The target, a DUF7718 domain-containing protein from Halobacteria, is represented by this sequence: MERFDSSDLGDYRGDTYLLVGFVEPDPHEYDEFDPAEDAVNYGWTLVQKAESPLDENVEIARMDTRHGQPHLDKEYLPRGTNEERKIFLEDGYSFERMRDYLLENWQKFADLHIHYNE

The starting binder is this nanobody: QVQLVESGGGLVQAGGSLRLSCAASGFTGKLLAVYWYRQAPGKEREWVAAINMGSGATRYADSVKGRFTISRDNAKNTVYLQMNSLKPEDTAVYYCNVFIERGPGDFNFYWGQGTQVTVSA

Computed backbone of the complex, before any changes:
């Protein structure tokens, strides 16, 4: 999927966070792309920025429509955790609704990430 | 109901020390993290320090690094903030903030009532 939008969420407890929106098909191939009308798939990723520009940013949580049903991926969980990583959401869960959910809850996800990975 | 009791605030001269406590009780589930915040008159509440109640890992705001130390006593569900080399700029109400998992998927923050710290020149 291609990057479509982003929001800088700012600093929280010593780290910086971003919310990145992505869509399919490639929006650059359109004069004017509307996710509600034109997107076949879409989603948002909550990201903790790396301290160094040479390091990769860390995905904390992702919501997307890939694989046929809207879902939330709990990227803050370490591999092998004895907890369900994927939560399925209702059909028709919109691009804007995914953004709003992550905007409302991003600090909880940030603290879950810190708790499980530090 | 979740109860948070902060204590240890008071009046101290610049260069002095205080030790704050935050005791959490009245809940089932798991205390994941404890944070200290402070709010000076006319300013927004700012984060000061954090401790992971599982691993013991700590974090500090730049303004307090090297002067403040957060620590824990898991047996008592209590967290301490040792504040050394206090400055007048540290004058604030200090709040305990806790992150609790009460059940699967049930995560919430809870705030204490605050304790006053006053640092005189």
């Amino acid at each position: 999927m291609e990057r479509f939008d982003s929001s800088d969420l700012g600093d929280y407890r010593g780290d910086t966070y971003l919310l990145v929106g992505f869509v399919e098909p490639d929006p650059h191939e359109y004069d004017e792309f509307d996710p509600a009308e034109d997107a076949v798939n879409y989603g948002w990723t909550l990201v903790q920025k790396a301290e160094s520009p040479l390091d990769e940013n860390v995905e904390i949580a992702r919501m997307d429509t890939r694989h046929g049903q809207p879902h939330l991926d709990k990227e803050y969980l370490p591999r092998g955790t004895n907890e369900e990583r994927k939560i399925f959401l209702e059909d028709g869960y919109s691009f804007e609704r995914m953004r709003d959910y992550l905007l409302e809850n991003w600090q909880k996800f940030a603290d879950l990430h810190i708790h499980y990975n530090e | 109901q979740v109860q948070l009791v902060e204590s240890g605030g008071g009046l101290v001269q610049a260069g002095g020390s205080l030790r704050l406590s935050c005791a959490a009780s009245g809940f089932t589930g798991k205390l994941l993290a404890v944070y200290w915040y402070r709010q000076a008159p006319g300013k927004e509440r700012e984060w000061v320090a954090a401790i992971n109640m599982g691993s013991g890992a700590t974090r500090y705001a730049d303004s307090v690094k090297g002067r403040f130390t957060i620590s824990r006593d898991n047996a008592k569900n209590t967290v301490y903030l040792q504040m050394n080399s206090l400055k007048p700029e540290d004058t604030a109400v200090y709040y305990c903030n806790v992150f609790i998992e009460r059940g699967p998927g049930d995560f919430n923050f809870y705030w204490g009532q605050g304790t006053q710290v006053t640092v005189s020149a």

The site centres on a target helix bearing K108, D111, L112, I114 and H115, flanked by loop residues R13 and E118 and strand residue D15. The nanobody meets it with all three CDR loops and with framework residues Y37 and W47, which both contact R13. Numbering is sequential along each chain and follows no antibody scheme. Every structure and every gain, loss or tie is computed, not measured. Each design is made from, and compared with, the best so far, called the reference.

## Design 1: S55N

Binder S55, in CDR2, hydrogen bonds to the backbone of target E118. As long as S55N is included, the binder is predicted to underperform the reference. The model cannot place the variant reliably, but asparagine may be too long to reproduce serine's bond.

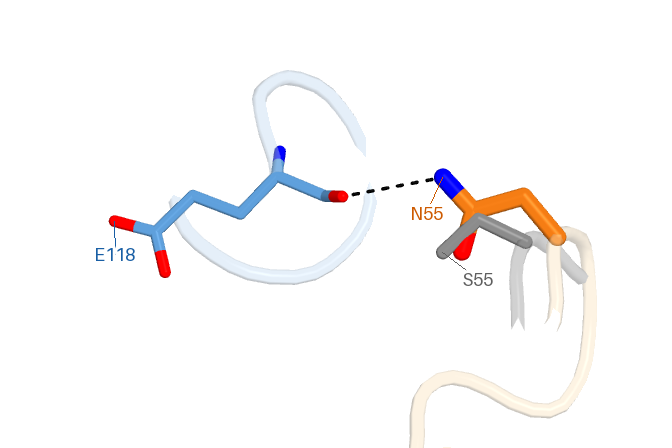
S55N beside target E118, with the old side chain gray, the new one orange and the target blue. Dashes in these pictures mark polar contacts in a single prediction; some don't hold up in repeat predictions, and the text doesn't count them.

## Design 2: F107Y

Binder F107, in CDR3, rests against target L112 and makes a backbone hydrogen bond to K108. Changing it to tyrosine improves predicted affinity for the target, and F107Y is carried forward.

Y107 keeps the L112 contact and, in place of the K108 bond, touches and hydrogen bonds to target E83. Binder P104 and G105 also engage E83, although binder E101 comes close to its like charge. The added hydroxyl probably ties CDR3 to this target loop while the ring preserves the nonpolar contact.

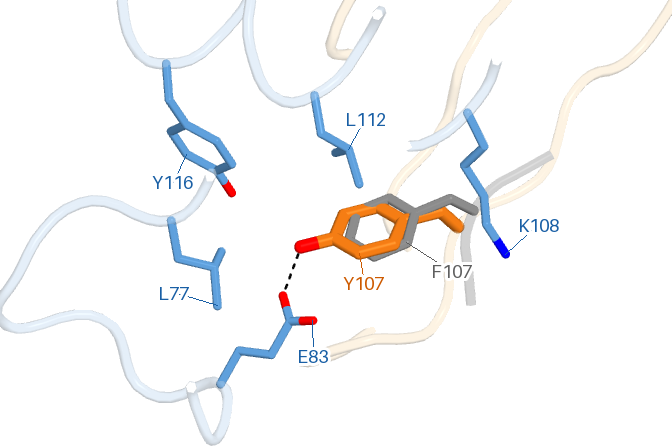
F107Y with target L77, E83, K108, L112 and Y116.

## Design 3: Y35K

Binder Y35, in CDR1, lies against target R13 and hydrogen bonds to D111. Were the binder to take on Y35K, the expected result would be a large loss of binding. No dependable pose emerges. Lysine could in principle pair with D111, but it likely costs more by replacing a flat ring with a positive charge beside R13.

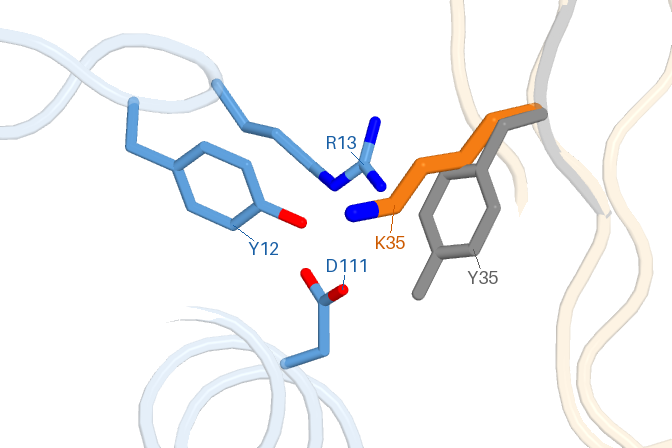
Y35K laid onto the reference pose, with target Y12, R13 and D111.

## Design 4: Y107R

Binder Y107 spans target E83 and L112. Y107R likely makes the nanobody a far looser binder than the reference, according to the prediction. Its placement is uncertain, but the result suggests that a charge complementary to E83 cannot stand in for an aromatic ring against L112.

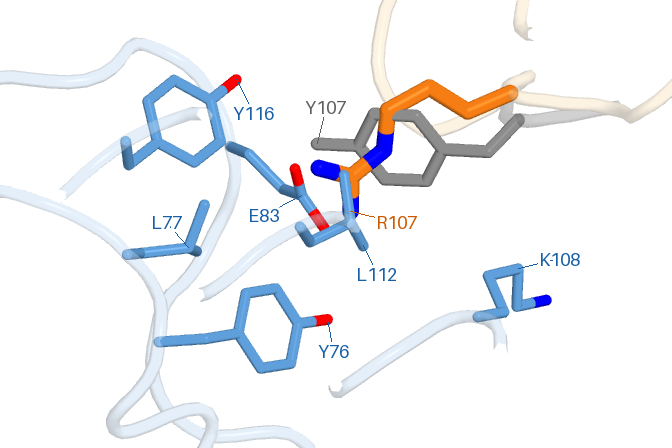
Y107R laid onto the reference pose, with target residues including E83, K108 and L112.

## Design 5: L32H and G105L

Binder L32, in CDR1, packs against target H115 and bonds to it through the backbone, while the backbone of binder G105 bonds to target E83. With L32H and G105L in place, predicted binding falls steeply. The complex has no trustworthy geometry. A more polar residue at 32 or a bulky one at 105 could be responsible, and this pair does not separate them.

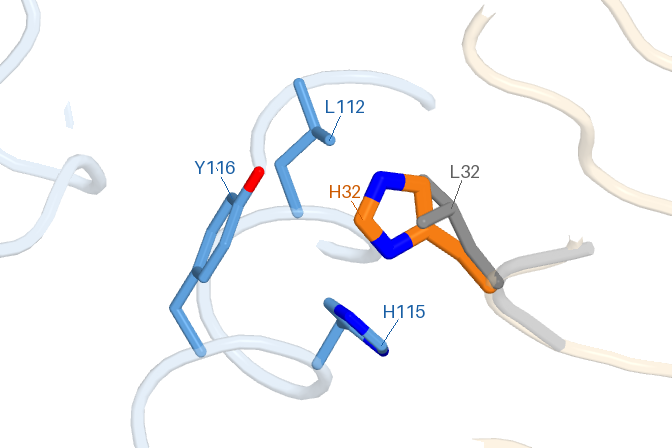
L32H laid onto the reference pose, with target L112, H115 and Y116.

## Design 6: N52H

Binder N52, in CDR2, sits against target H115 and hydrogen bonds to both its backbone and its side chain. As long as it carries N52H, the binder is expected to fall far short of the reference. The new contacts cannot be assigned with confidence. A compact amide can donate and accept hydrogen bonds at close spacing, a geometry the larger imidazole probably cannot copy.

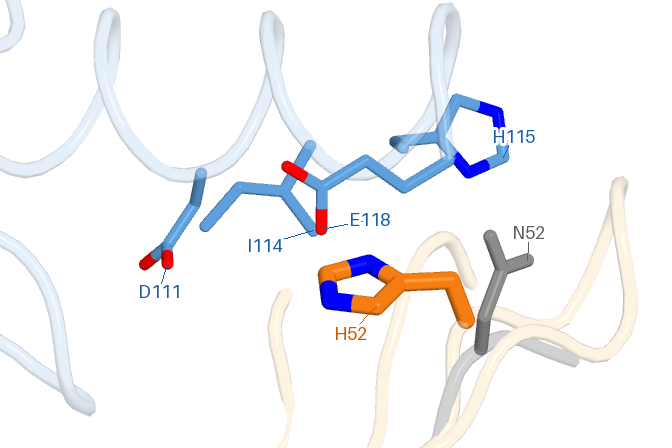
N52H with target D111, I114, H115 and E118.

## Design 7: S55Y and F99Y

Binder S55 bonds to the target's E118 backbone, and F99, in CDR3, lies across target K108, D111 and L112. Together, S55Y and F99Y greatly weaken predicted affinity. The model settles on no clear arrangement. A ring may crowd position 55, or a hydroxyl may be awkward to bury at 99, but neither change is tested alone.

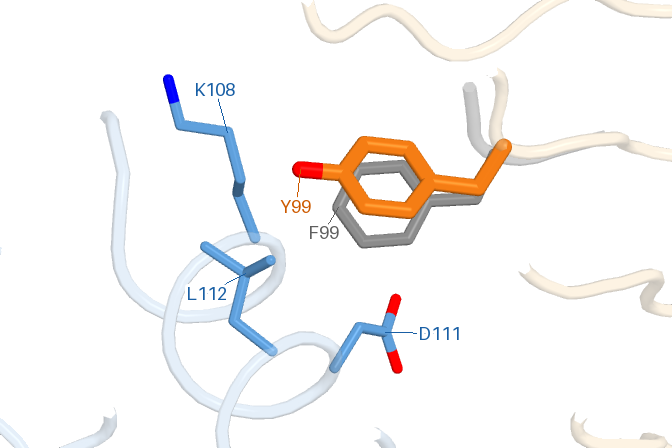
F99Y laid onto the reference pose, with target K108, D111 and L112.

## Design 8: A33M and S55D

Binder A33, in CDR1, has no consistent target contact, whereas S55 has its bond to target E118. Were the binder to adopt A33M and S55D, the predicted result would be a loss of binding.

M33 reaches target H115 and binder N97 gains a hydrogen bond to target R13, but D55 only grazes E118, and binder P104 leaves target E83. Trading serine's bond for a negative charge near a glutamate plausibly outweighs the gains, although M33 may share the blame.

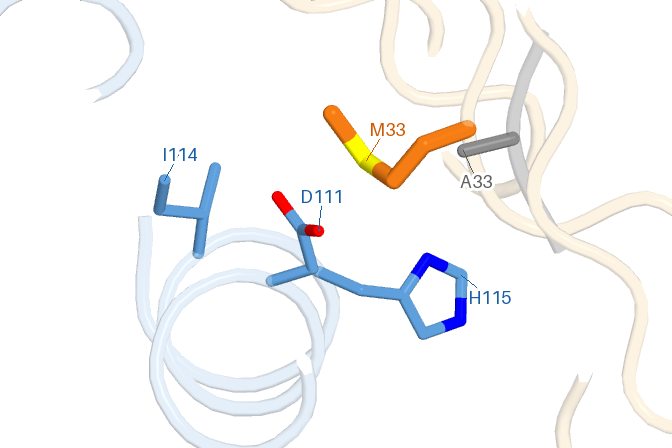
A33M with target D111, I114 and H115.

## Design 9: F99E and Y107G

Binder F99 and Y107 both cover target L112, with F99 also touching K108 and D111, and Y107 holding E83. In the model, F99E and Y107G make a much looser binder than the reference. No reliable pose is found. Removing two rings probably strips away nonpolar packing, and E99 may also repel D111.

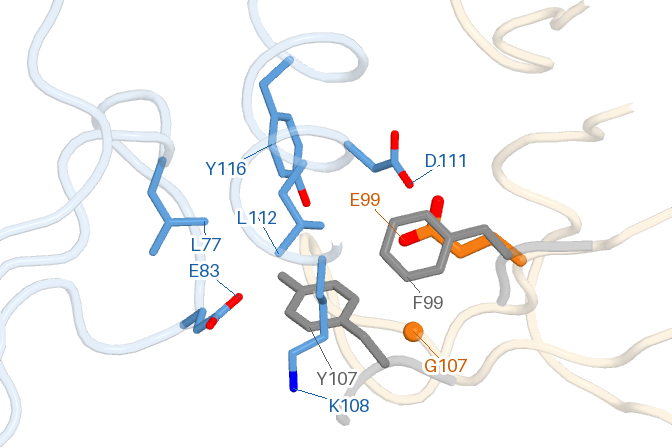
F99E and Y107G laid onto the reference pose, with target residues including E83, K108, D111 and L112.

## Design 10: P104H

Binder P104, in CDR3, nestles against target N82 and E83. With P104H in place, computed binding falls. H104 finds no lasting partner, and binder G105 loses its bond to E83. Binder E101 is no longer near that like charge, but any relief appears insufficient. Proline likely supplies both a packing surface and a backbone shape suited to this target loop.

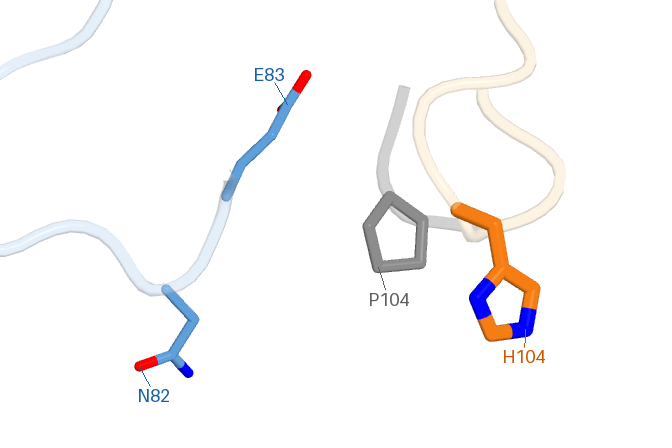
P104H with target N82 and E83.

## Design 11: G105F

Binder G105 contacts target E83 through a backbone hydrogen bond. As long as G105F is present, the binder is predicted to trail the reference by a wide margin. F105 reaches target K74 and I87, but binder P104 and Y107 both stop packing against E83. Elsewhere, binder A57 gains contact with target E118. The new ring seems to draw CDR3 out of a more valuable arrangement.

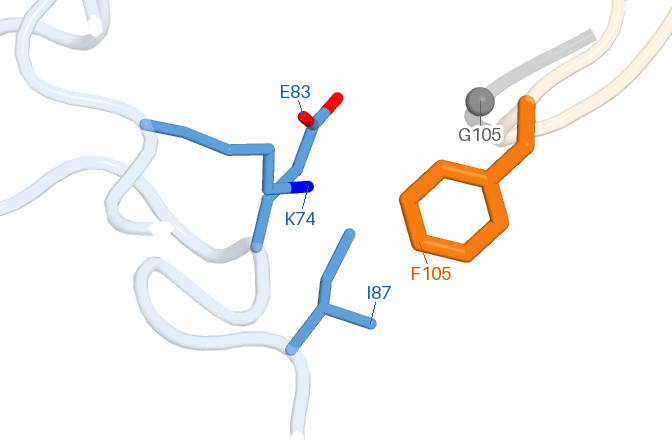
G105F with target K74, E83 and I87.

## Design 12: R59Y

Binder R59, in CDR2, forms salt bridges with target D15 and E118, bonds to the R13 backbone and leans on I114. R59Y sharply weakens predicted affinity for the target. The variant cannot be positioned with confidence. Tyrosine might cover I114, but a neutral ring cannot form the salt bridges, which probably explains the loss.

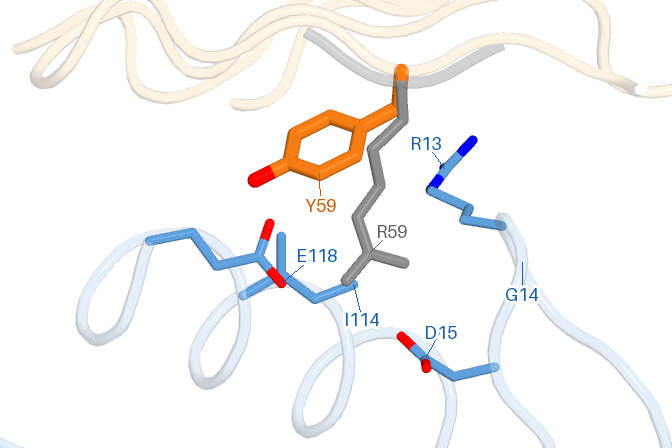
R59Y laid onto the reference pose, with target R13, G14, D15, I114 and E118.

## Design 13: G54D and F99L

Binder G54, in CDR2, only brushes target H115, while F99 covers target K108, D111 and L112. Were the binder to take on G54D and F99L, the computed result would be an improvement in binding. Both changes enter the reference.

D54 touches and hydrogen bonds to H115, binder A57 settles against target E118, and L99 retains just a glancing contact with L112. The new bond may help, or the smaller leucine may let neighbouring residues seat better. Neither change can be credited alone.

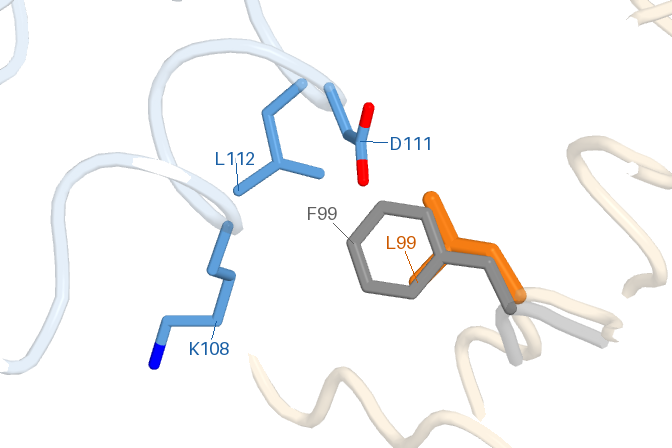
F99L with target K108, D111 and L112.

## Design 14: F109Y

Binder F109, in CDR3, rests on target K108 and D111. F109Y likely makes the nanobody a tighter binder than the reference, by the model's estimate, and is kept. Y109 stays against K108 and now hydrogen bonds to D111. As at position 107, the gain probably comes from offering a hydroxyl to a nearby carboxylate without giving up the ring.

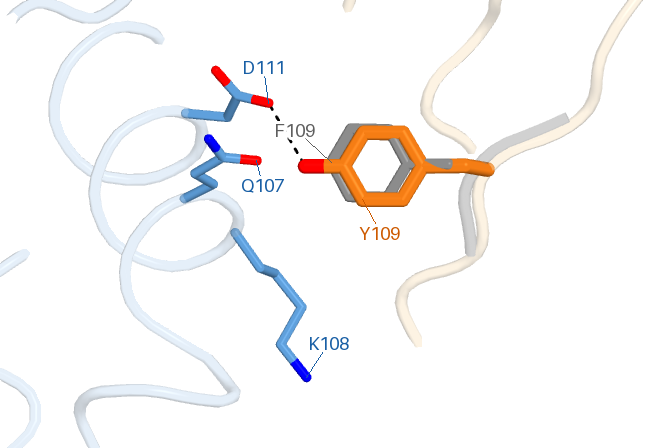
F109Y with target Q107, K108 and D111.

## Design 15: R59L and Y109L

Binder R59 bridges target D15 and E118, and Y109 engages target K108 and D111. With R59L and Y109L in place, predicted binding drops heavily. The pose is unresolved, but leucine's side chain can form neither salt bridges nor hydrogen bonds. Design 12 suggests that losing arginine could be enough, leaving the cost of Y109L unknown.

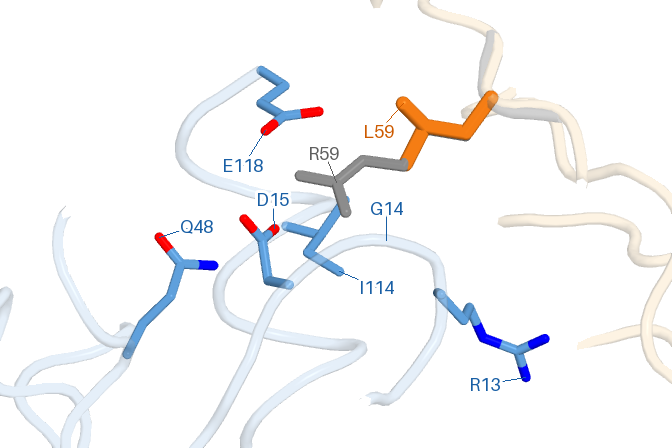
R59L laid onto the reference pose, with target residues including R13, D15, I114 and E118.

## Design 16: L32W and G105R

Binder L32 holds target H115, while G105 now only skims target E83. As long as L32W and G105R are included, the binder is expected to perform far below the reference.

W32 spreads over target L112, H115 and Y116 but lacks the backbone bond to H115, and R105 scarcely reaches target I87. Binder Y35, Y37 and Y107 gain contacts, yet P104 loses target N82 and E83. The resemblance to G105F suggests that a large side chain at 105 displaces CDR3, although W32 may contribute.

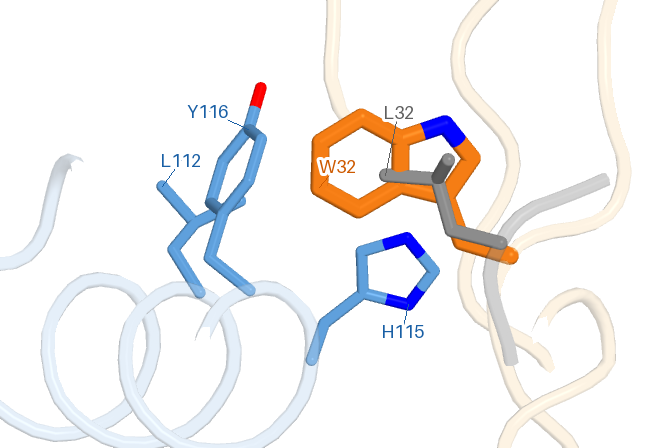
L32W with target L112, H115 and Y116.

## Design 17: D54F

Binder D54 touches and hydrogen bonds to target H115. D54F leaves predicted affinity about as it is, so the reference keeps D54. F54 makes only marginal contact with H115, and the contacts do not explain why losing the bond costs so little. Aspartate appears dispensable here, which cautions against attributing the gain in design 13 to its bond.

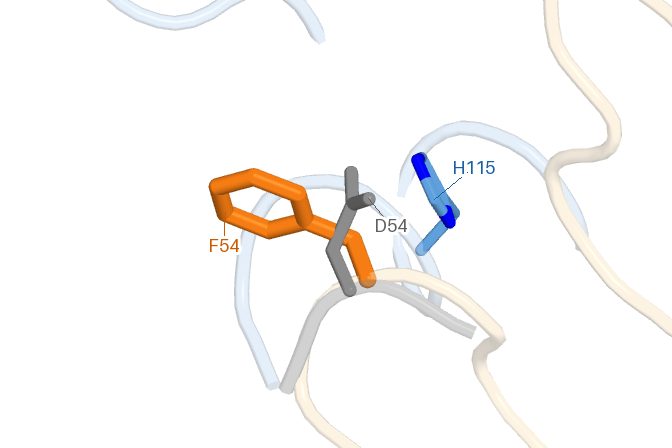
D54F with target H115.

## What the target favors

The best design combines G54D, F99L, F107Y and F109Y. It has a confidently modelled interface and is predicted to bind far better than the start.

Its sequence is: QVQLVESGGGLVQAGGSLRLSCAASGFTGKLLAVYWYRQAPGKEREWVAAINMDSGATRYADSVKGRFTISRDNAKNTVYLQMNSLKPEDTAVYYCNVLIERGPGDYNYYWGQGTQVTVSA

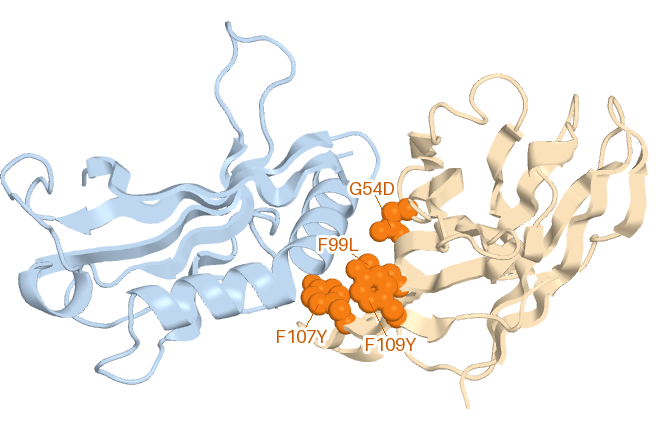
The final complex, with the target pale blue, the binder pale orange and side chains that differ from the start as orange spheres.

The predictions favor a binder that answers the target's acidic residues with well-placed hydrogen bond donors. Arginine at binder position 59 pairs with target D15 and E118. Tyrosines at 107 and 109 bond to target E83 and D111 while their rings cover L112 and K108. Tyrosine at 35 lies against target R13 and D111, supported at R13 by binder Y37 and W47, which are never varied.

Around target H115 and E118, the favored binder residues are asparagine at 52, serine at 55 and leucine at 32, though the last is changed only in pairs. Position 54 accepts aspartate or phenylalanine. Leucine is accommodated at 99, where tyrosine and glutamate appear only in unfavorable pairs. Proline at 104 and glycine at 105 seem to keep CDR3 against target N82 and E83.

The predictions disfavor removing the binder's charge at 59, exchanging the rings at 35 or 107 for flexible cations, and enlarging positions 52, 55, 104 or 105. Added bulk can create contacts on this target, but it is not favored where existing hydrogen bonds or loop packing are lost in exchange.